Shaping a nanobody against a Nonomuraea acyl carrier protein

The chemical problem at this site was to cover exposed hydrophobic side chains while accommodating the charges scattered among them. The target, an acyl carrier protein from Nonomuraea, offered a surface of helices and loops on which phenylalanines and aliphatic residues lay close to both aspartates and arginines. All structures and binding effects described here were predicted by computation and are not experimental findings.

Target sequence: MDELTTAVRAAWEQSLNVSVGDDADFFRLGGDSMKAITICAKVEESCQVRPRLRVLFDNPRFDAYVNAVSEIVREKRP

Starting nanobody: QVQLQESGGGLVQAGGSLRLSCAASGISIEGLIVAWYRQTPGKQRERIAIITRNGKIFYVDSVKGRFTISRDDAKNTMYLQMNSLIPEDTAVYYCNLLDVDDDDPRIFWGRGTQVTVSS

Numbering runs sequentially along each chain and follows no antibody scheme. In the starting model, the binder's CDR2 lay over target F27, while its CDR3 reached target S33, L53 and F57 and formed salt bridges with target R52 and R54. Each round edited the parent sequence, meaning the best design up to that point.

Round 1. With I107→M, the binder was predicted to bind the target far less readily. Its I107, in CDR3, had only grazed target S33, M34 and I37, yet the methionine variant could not be placed reliably. Such light contacts did not explain the loss, though the branched isoleucine may have supported the loop's shape. The edit was dropped.

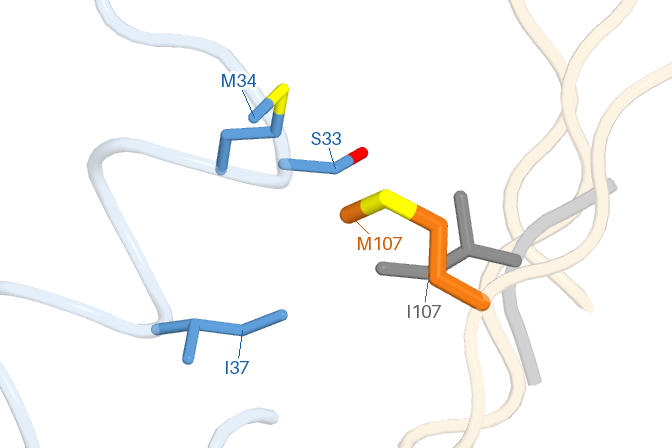
Binder edit I107→M near target S33, M34 and I37, with the old side chain gray, the new one orange and target residues blue. Here and below, any dashes link polar atoms that lie close in one sampled model; the text goes by what most predictions agree on, which may be fewer bonds.

Round 2. When P105→F was introduced, the target gained a tighter predicted partner. The proline in CDR3 had rested against target L53, and the phenylalanine kept that contact while reaching I37 as well. The larger ring probably buried more of this aliphatic patch. The variant became the parent sequence.

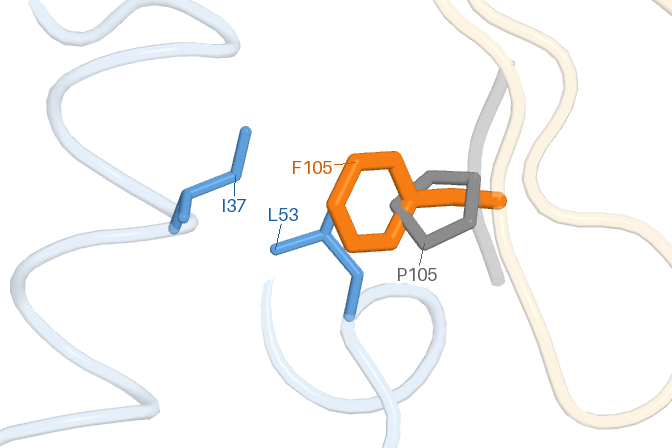
Binder edit P105→F beside target I37 and L53.

Round 3. Of the parent sequence and the F58→H/D101→L variant, the parent was the better predicted binder, and it stayed. In CDR2, F58 had covered target D25, F27 and R28, whereas histidine retained only F27. In CDR3, D101 had brushed target R54, and leucine made no lasting contact. Reduced coverage may have outweighed a new backbone hydrogen bond from binder D102 to target R52, but the edits' effects could not be separated.

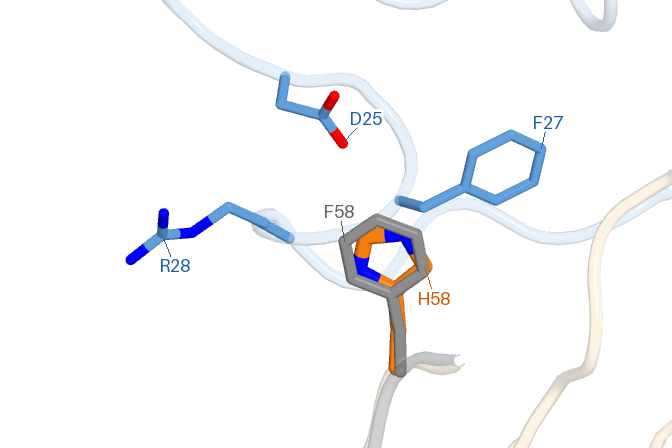
Binder edit F58→H with target D25, F27 and R28.

Round 4. For N96→D, predicted binding was lower. Binder N96, at the base of CDR3, had made only glancing contact with target S33, and the aspartate variant gave no trustworthy pose. A charge may have been costly in a sheltered position, although the contacts could not show this. The parent sequence was kept.

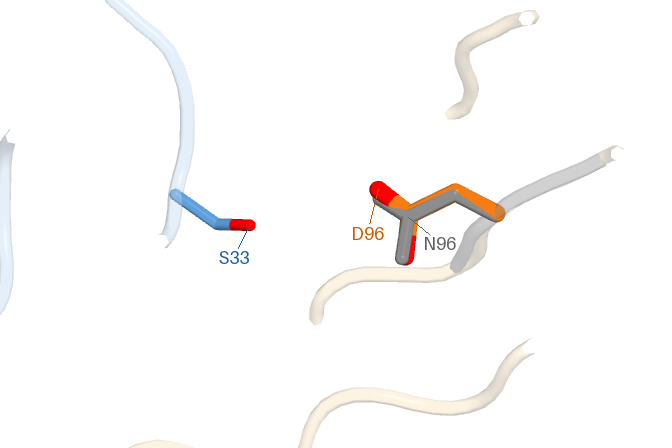
Binder edit N96→D near target S33, with the variant laid onto the earlier design's pose.

Round 5. T52→D/F58→H made predicted binding stronger, and both CDR2 edits were carried forward. Binder D52 lay against target F27 as the threonine had, despite bringing a like charge near target D25, and H58 now hydrogen-bonded to D25. Binder I33 reached target F27, binder R53 met target F57, and binder N54 hydrogen-bonded to the backbone of target D58. Some contacts with target D32 and S33 were lost. Since histidine had made no such bond in round 3, the pair seemed to have reseated CDR2 together.

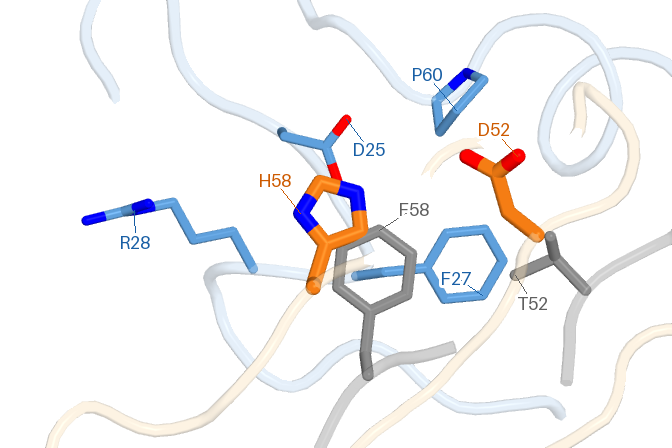
Binder edits T52→D/F58→H among target D25, F27, R28 and P60.

Round 6. Carrying R53→S/F105→Y, the binder engaged the target much less readily in the model and was set aside. Binder R53, in CDR2, had lain against target F57 and formed a salt bridge with D58, albeit near target R54. Serine only skimmed these residues. Binder Y105 touched target I37 and L53, where phenylalanine had touched S33 and I37. The binder's H58 bond to target D25 and I33 contact with target F27 also went. Losing the arginine's reach and charge was a plausible cause, but the added hydroxyl could have contributed.

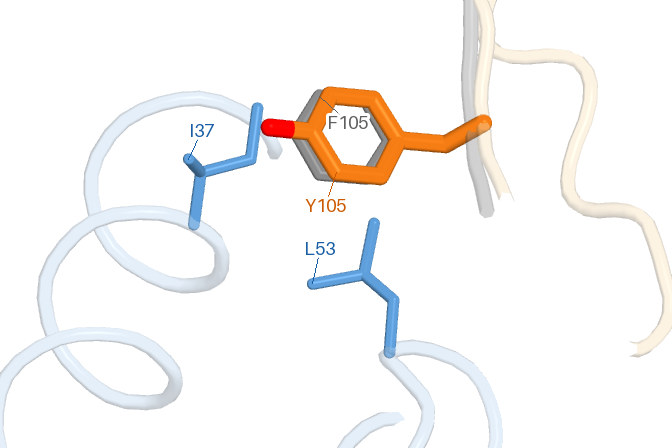
Binder edit F105→Y beside target I37 and L53, with the old binder laid onto the new pose.

Round 7. D101→L/D104→S gave the target a far looser predicted partner and was not kept. Binder L101 gained a faint contact with target R54, while S104 lost the aspartate's faint contact with target L53. Elsewhere, binder V100 left target R54, D102 stopped resting against target R52, and I33 left target F27. Removing acidic side chains may have reshaped CDR3 or lessened its attraction to the target's arginines.

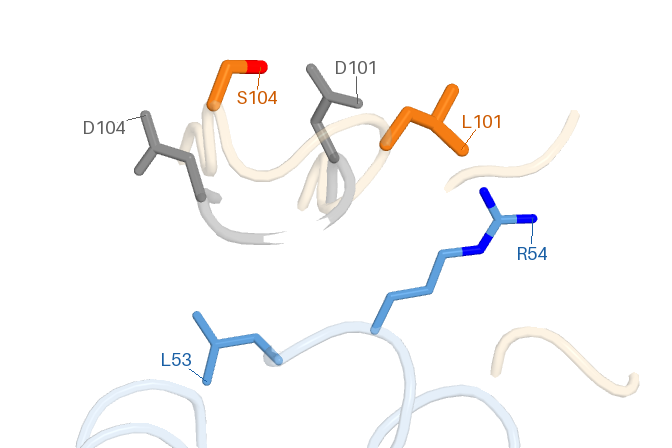
Binder edits D101→L/D104→S near target L53 and R54.

Round 8. Between the parent sequence and the E30→G variant, neither was clearly the better predicted binder. This CDR1 position made no persistent target contact as either residue, which probably explained the indifference. The parent sequence stood.

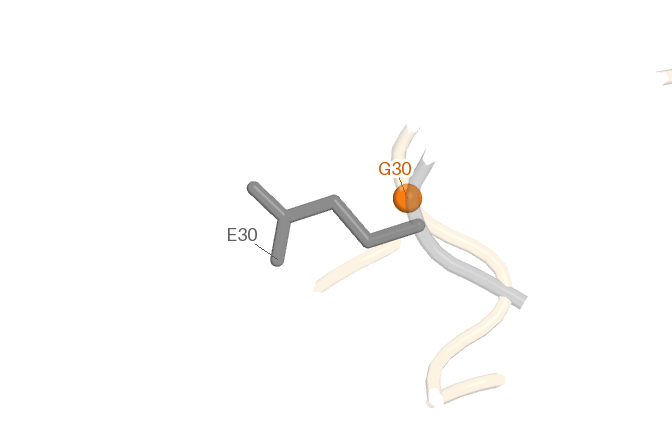
Binder edit E30→G, with no target residue close enough to be drawn.

Round 9. For D52→R/H58→Y, predicted binding was much lower, and the pair was discarded. The binder's new arginine removed the like-charge pairing with target D25, touched F27 and P60, and hydrogen-bonded to the backbone of F57. Binder Y58 lay against target F27 and R28 but gave up the histidine's bond to D25. Binder I33 and framework R47 lost their holds on target F27, and binder R53 left target F57. The bulkier pair apparently disturbed more than it added.

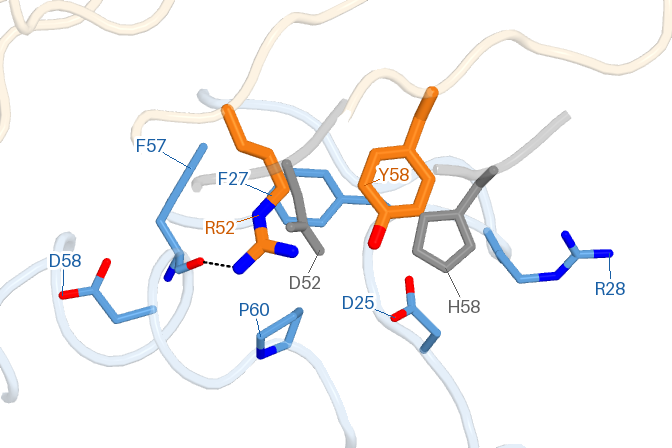
Binder edits D52→R/H58→Y with target D25, F27, R28, F57, D58 and P60.

Round 10. L32→I/D101→L strengthened predicted binding and gave the new parent sequence. Binder position 32, in CDR1, had no stable target contact before or after, and L101 merely brushed target R54. Binder I33 lost target F57, and D102 lost a backbone hydrogen bond with target L53, so the contacts did not account for the gain. D101→L had also appeared in two losing pairs, and neither edit could be credited alone.

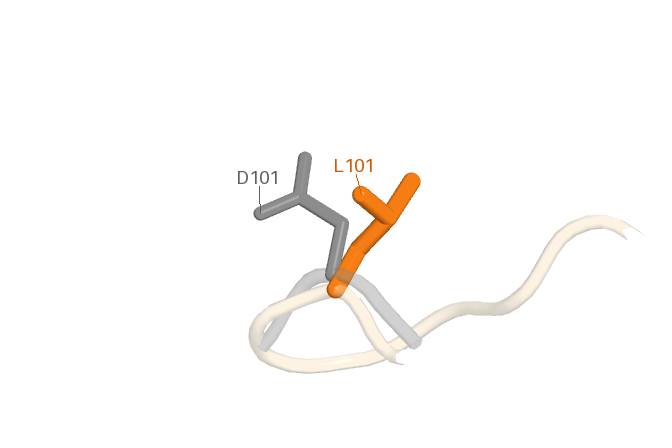
Binder edit D101→L, with no target residue close enough to be drawn.

Round 11. With I50→F, the binder was expected to bind far less readily, and isoleucine was retained. Both side chains at this CDR2 position lay against target F27. With the ring in place, however, binder I33 lost F27 and H58 lost its bond to target D25, which instead formed a salt bridge with binder K56. The phenylalanine was probably too large for a space shared with its neighbours.

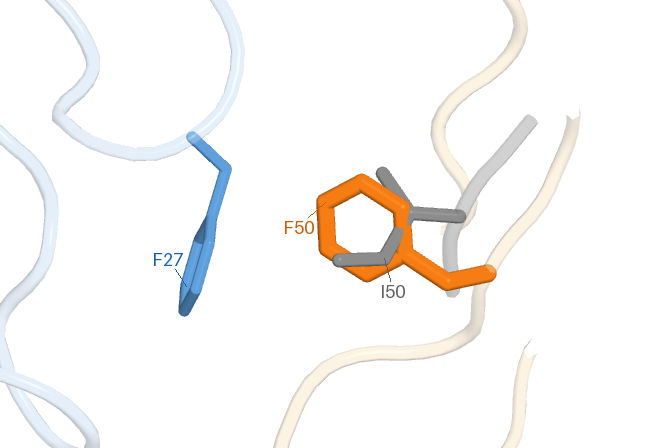
Binder edit I50→F against target F27.

Round 12. Once R53→Y/L98→N was introduced, the target had a much looser predicted partner, with no dependable pose. Binder R53 and the CDR3 residue L98 had both covered target F57. Tyrosine could not replace the salt bridge to target D58, and asparagine put a polar group where leucine had met a ring. Either change could have been responsible, and neither was kept.

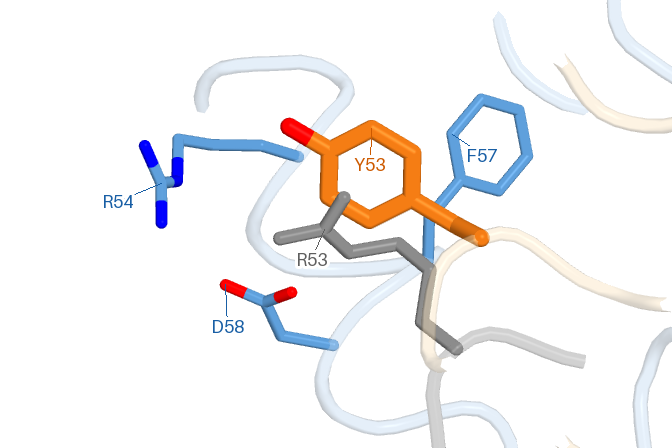
Binder edit R53→Y near target R54, F57 and D58.

Round 13. Set against the D102→E/D103→S variant, the parent sequence was the better predicted binder and remained in place. In CDR3, E102 preserved the salt bridge to target R52 but lost the backbone hydrogen bond with target R54. Binder S103 only grazed R52, giving up the aspartate's salt bridge to target R50 and hydrogen bond to the backbone of target L53. This basic stretch seemed to suit short carboxylates that also allowed a close approach to its main chain.

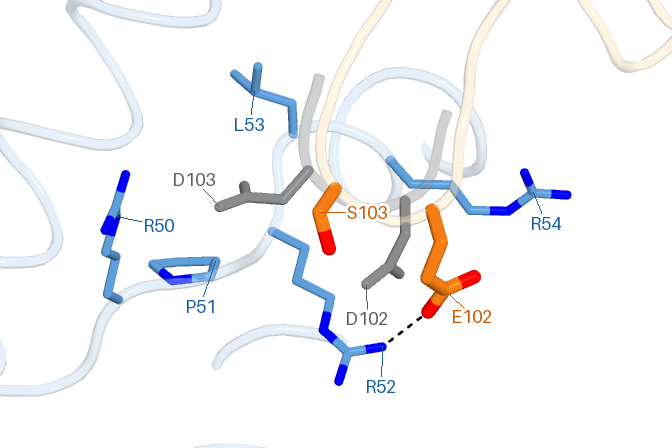
Binder edits D102→E/D103→S along target R50, P51, R52, L53 and R54.

Round 14. For I33→F/I50→T, predicted binding fell sharply, and the variant was dropped. The binder's isoleucines, in CDR1 and CDR2, had both rested on target F27, and no convincing pose survived their replacement. Enlarging one while making the other smaller and more polar may have spoiled the fit around that ring.

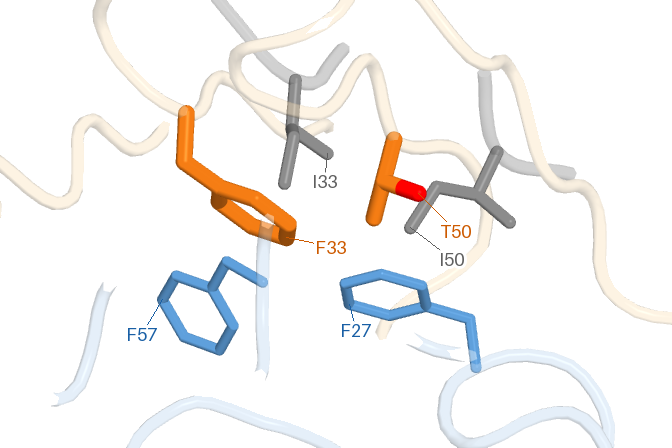
Binder edits I33→F/I50→T near target F27 and F57.

Round 15. Y59→D/V100→L made predicted binding much weaker and was not adopted. In CDR2, D59 lost the tyrosine's light touch on target R28. In CDR3, L100 added target L53 to the valine's contacts with R54 and F57. Meanwhile, binder I33 moved from target F27 to F57, and N54 lost its bond to the backbone of target D58. Either edit may have shifted the binder at the expense of its CDR2 fit.

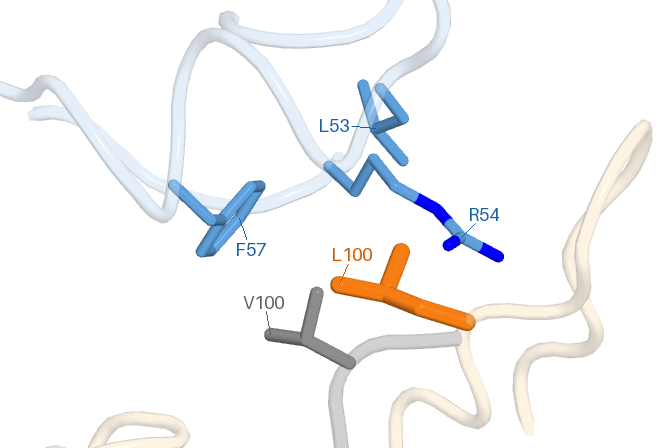
Binder edit V100→L against target L53, R54 and F57.

Round 16. Bearing L101→Q/F105→I, the binder was predicted to bind less readily, so the parent sequence stayed. Binder Q101 skimmed target R54 just as leucine had. Binder I105 kept target S33 and L53 but exchanged I37 for F57. Although the contacts lost in round 10 returned, the result fitted the suggestion from round 2 that reaching target I37 was useful. A contribution from the glutamine could not be excluded.

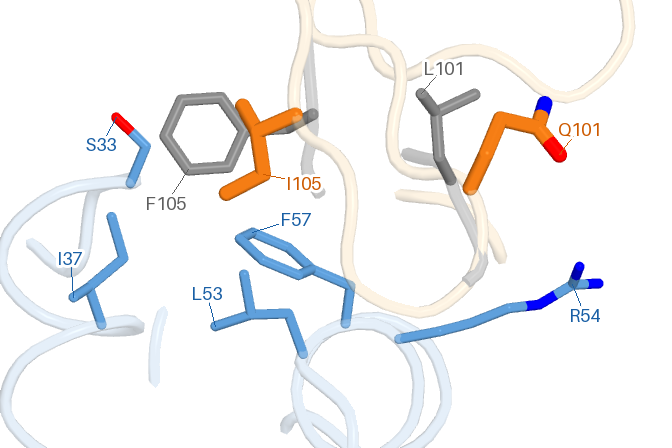
Binder edits L101→Q/F105→I with target S33, I37, L53, R54 and F57.

The best design overall came from round 10 and carried L32→I/T52→D/F58→H/D101→L/P105→F. Its predicted binding was far better than that of the starting nanobody, and its interface was modelled with confidence.

Final nanobody: QVQLQESGGGLVQAGGSLRLSCAASGISIEGIIVAWYRQTPGKQRERIAIIDRNGKIHYVDSVKGRFTISRDDAKNTMYLQMNSLIPEDTAVYYCNLLDVLDDDFRIFWGRGTQVTVSS

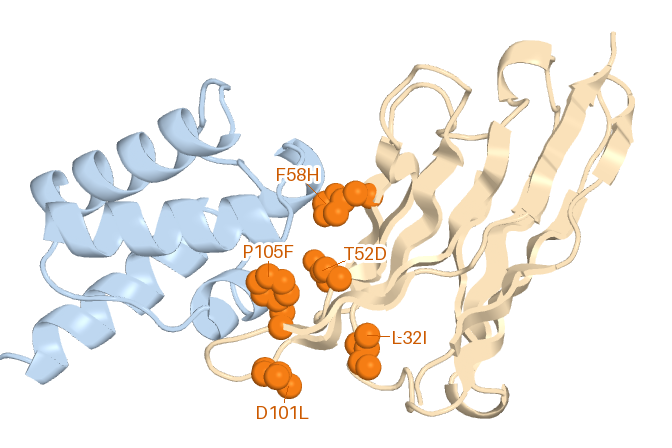
The whole final complex, with the target pale blue, the binder pale orange and side chains that differ from the start shown as orange spheres.

The predictions favored a binder that enclosed target F27 with the moderately sized I33 and I50, while framework R47 hydrogen-bonded to the backbone of target F27 and G31. Target F57 was best covered by binder L98, V100 and R53, and the target's I37 and L53 patch by phenylalanine at binder position 105. Around this core, the models preferred binder D52 paired with H58, whose ring bonded to target D25, together with binder R53 and N54 facing target D58. Aspartates at binder positions 102 and 103 suited target R52, R50 and the adjoining backbone.

The predictions disfavored extra bulk around target F27, methionine at binder position 107, aspartate at 96, and paired edits that removed binder R53 or the acids at 103 or 104. Added contacts or relief of a like-charge pairing were not enough on their own, and every variant modelled with binder I33 pulled away from target F27 fared much worse.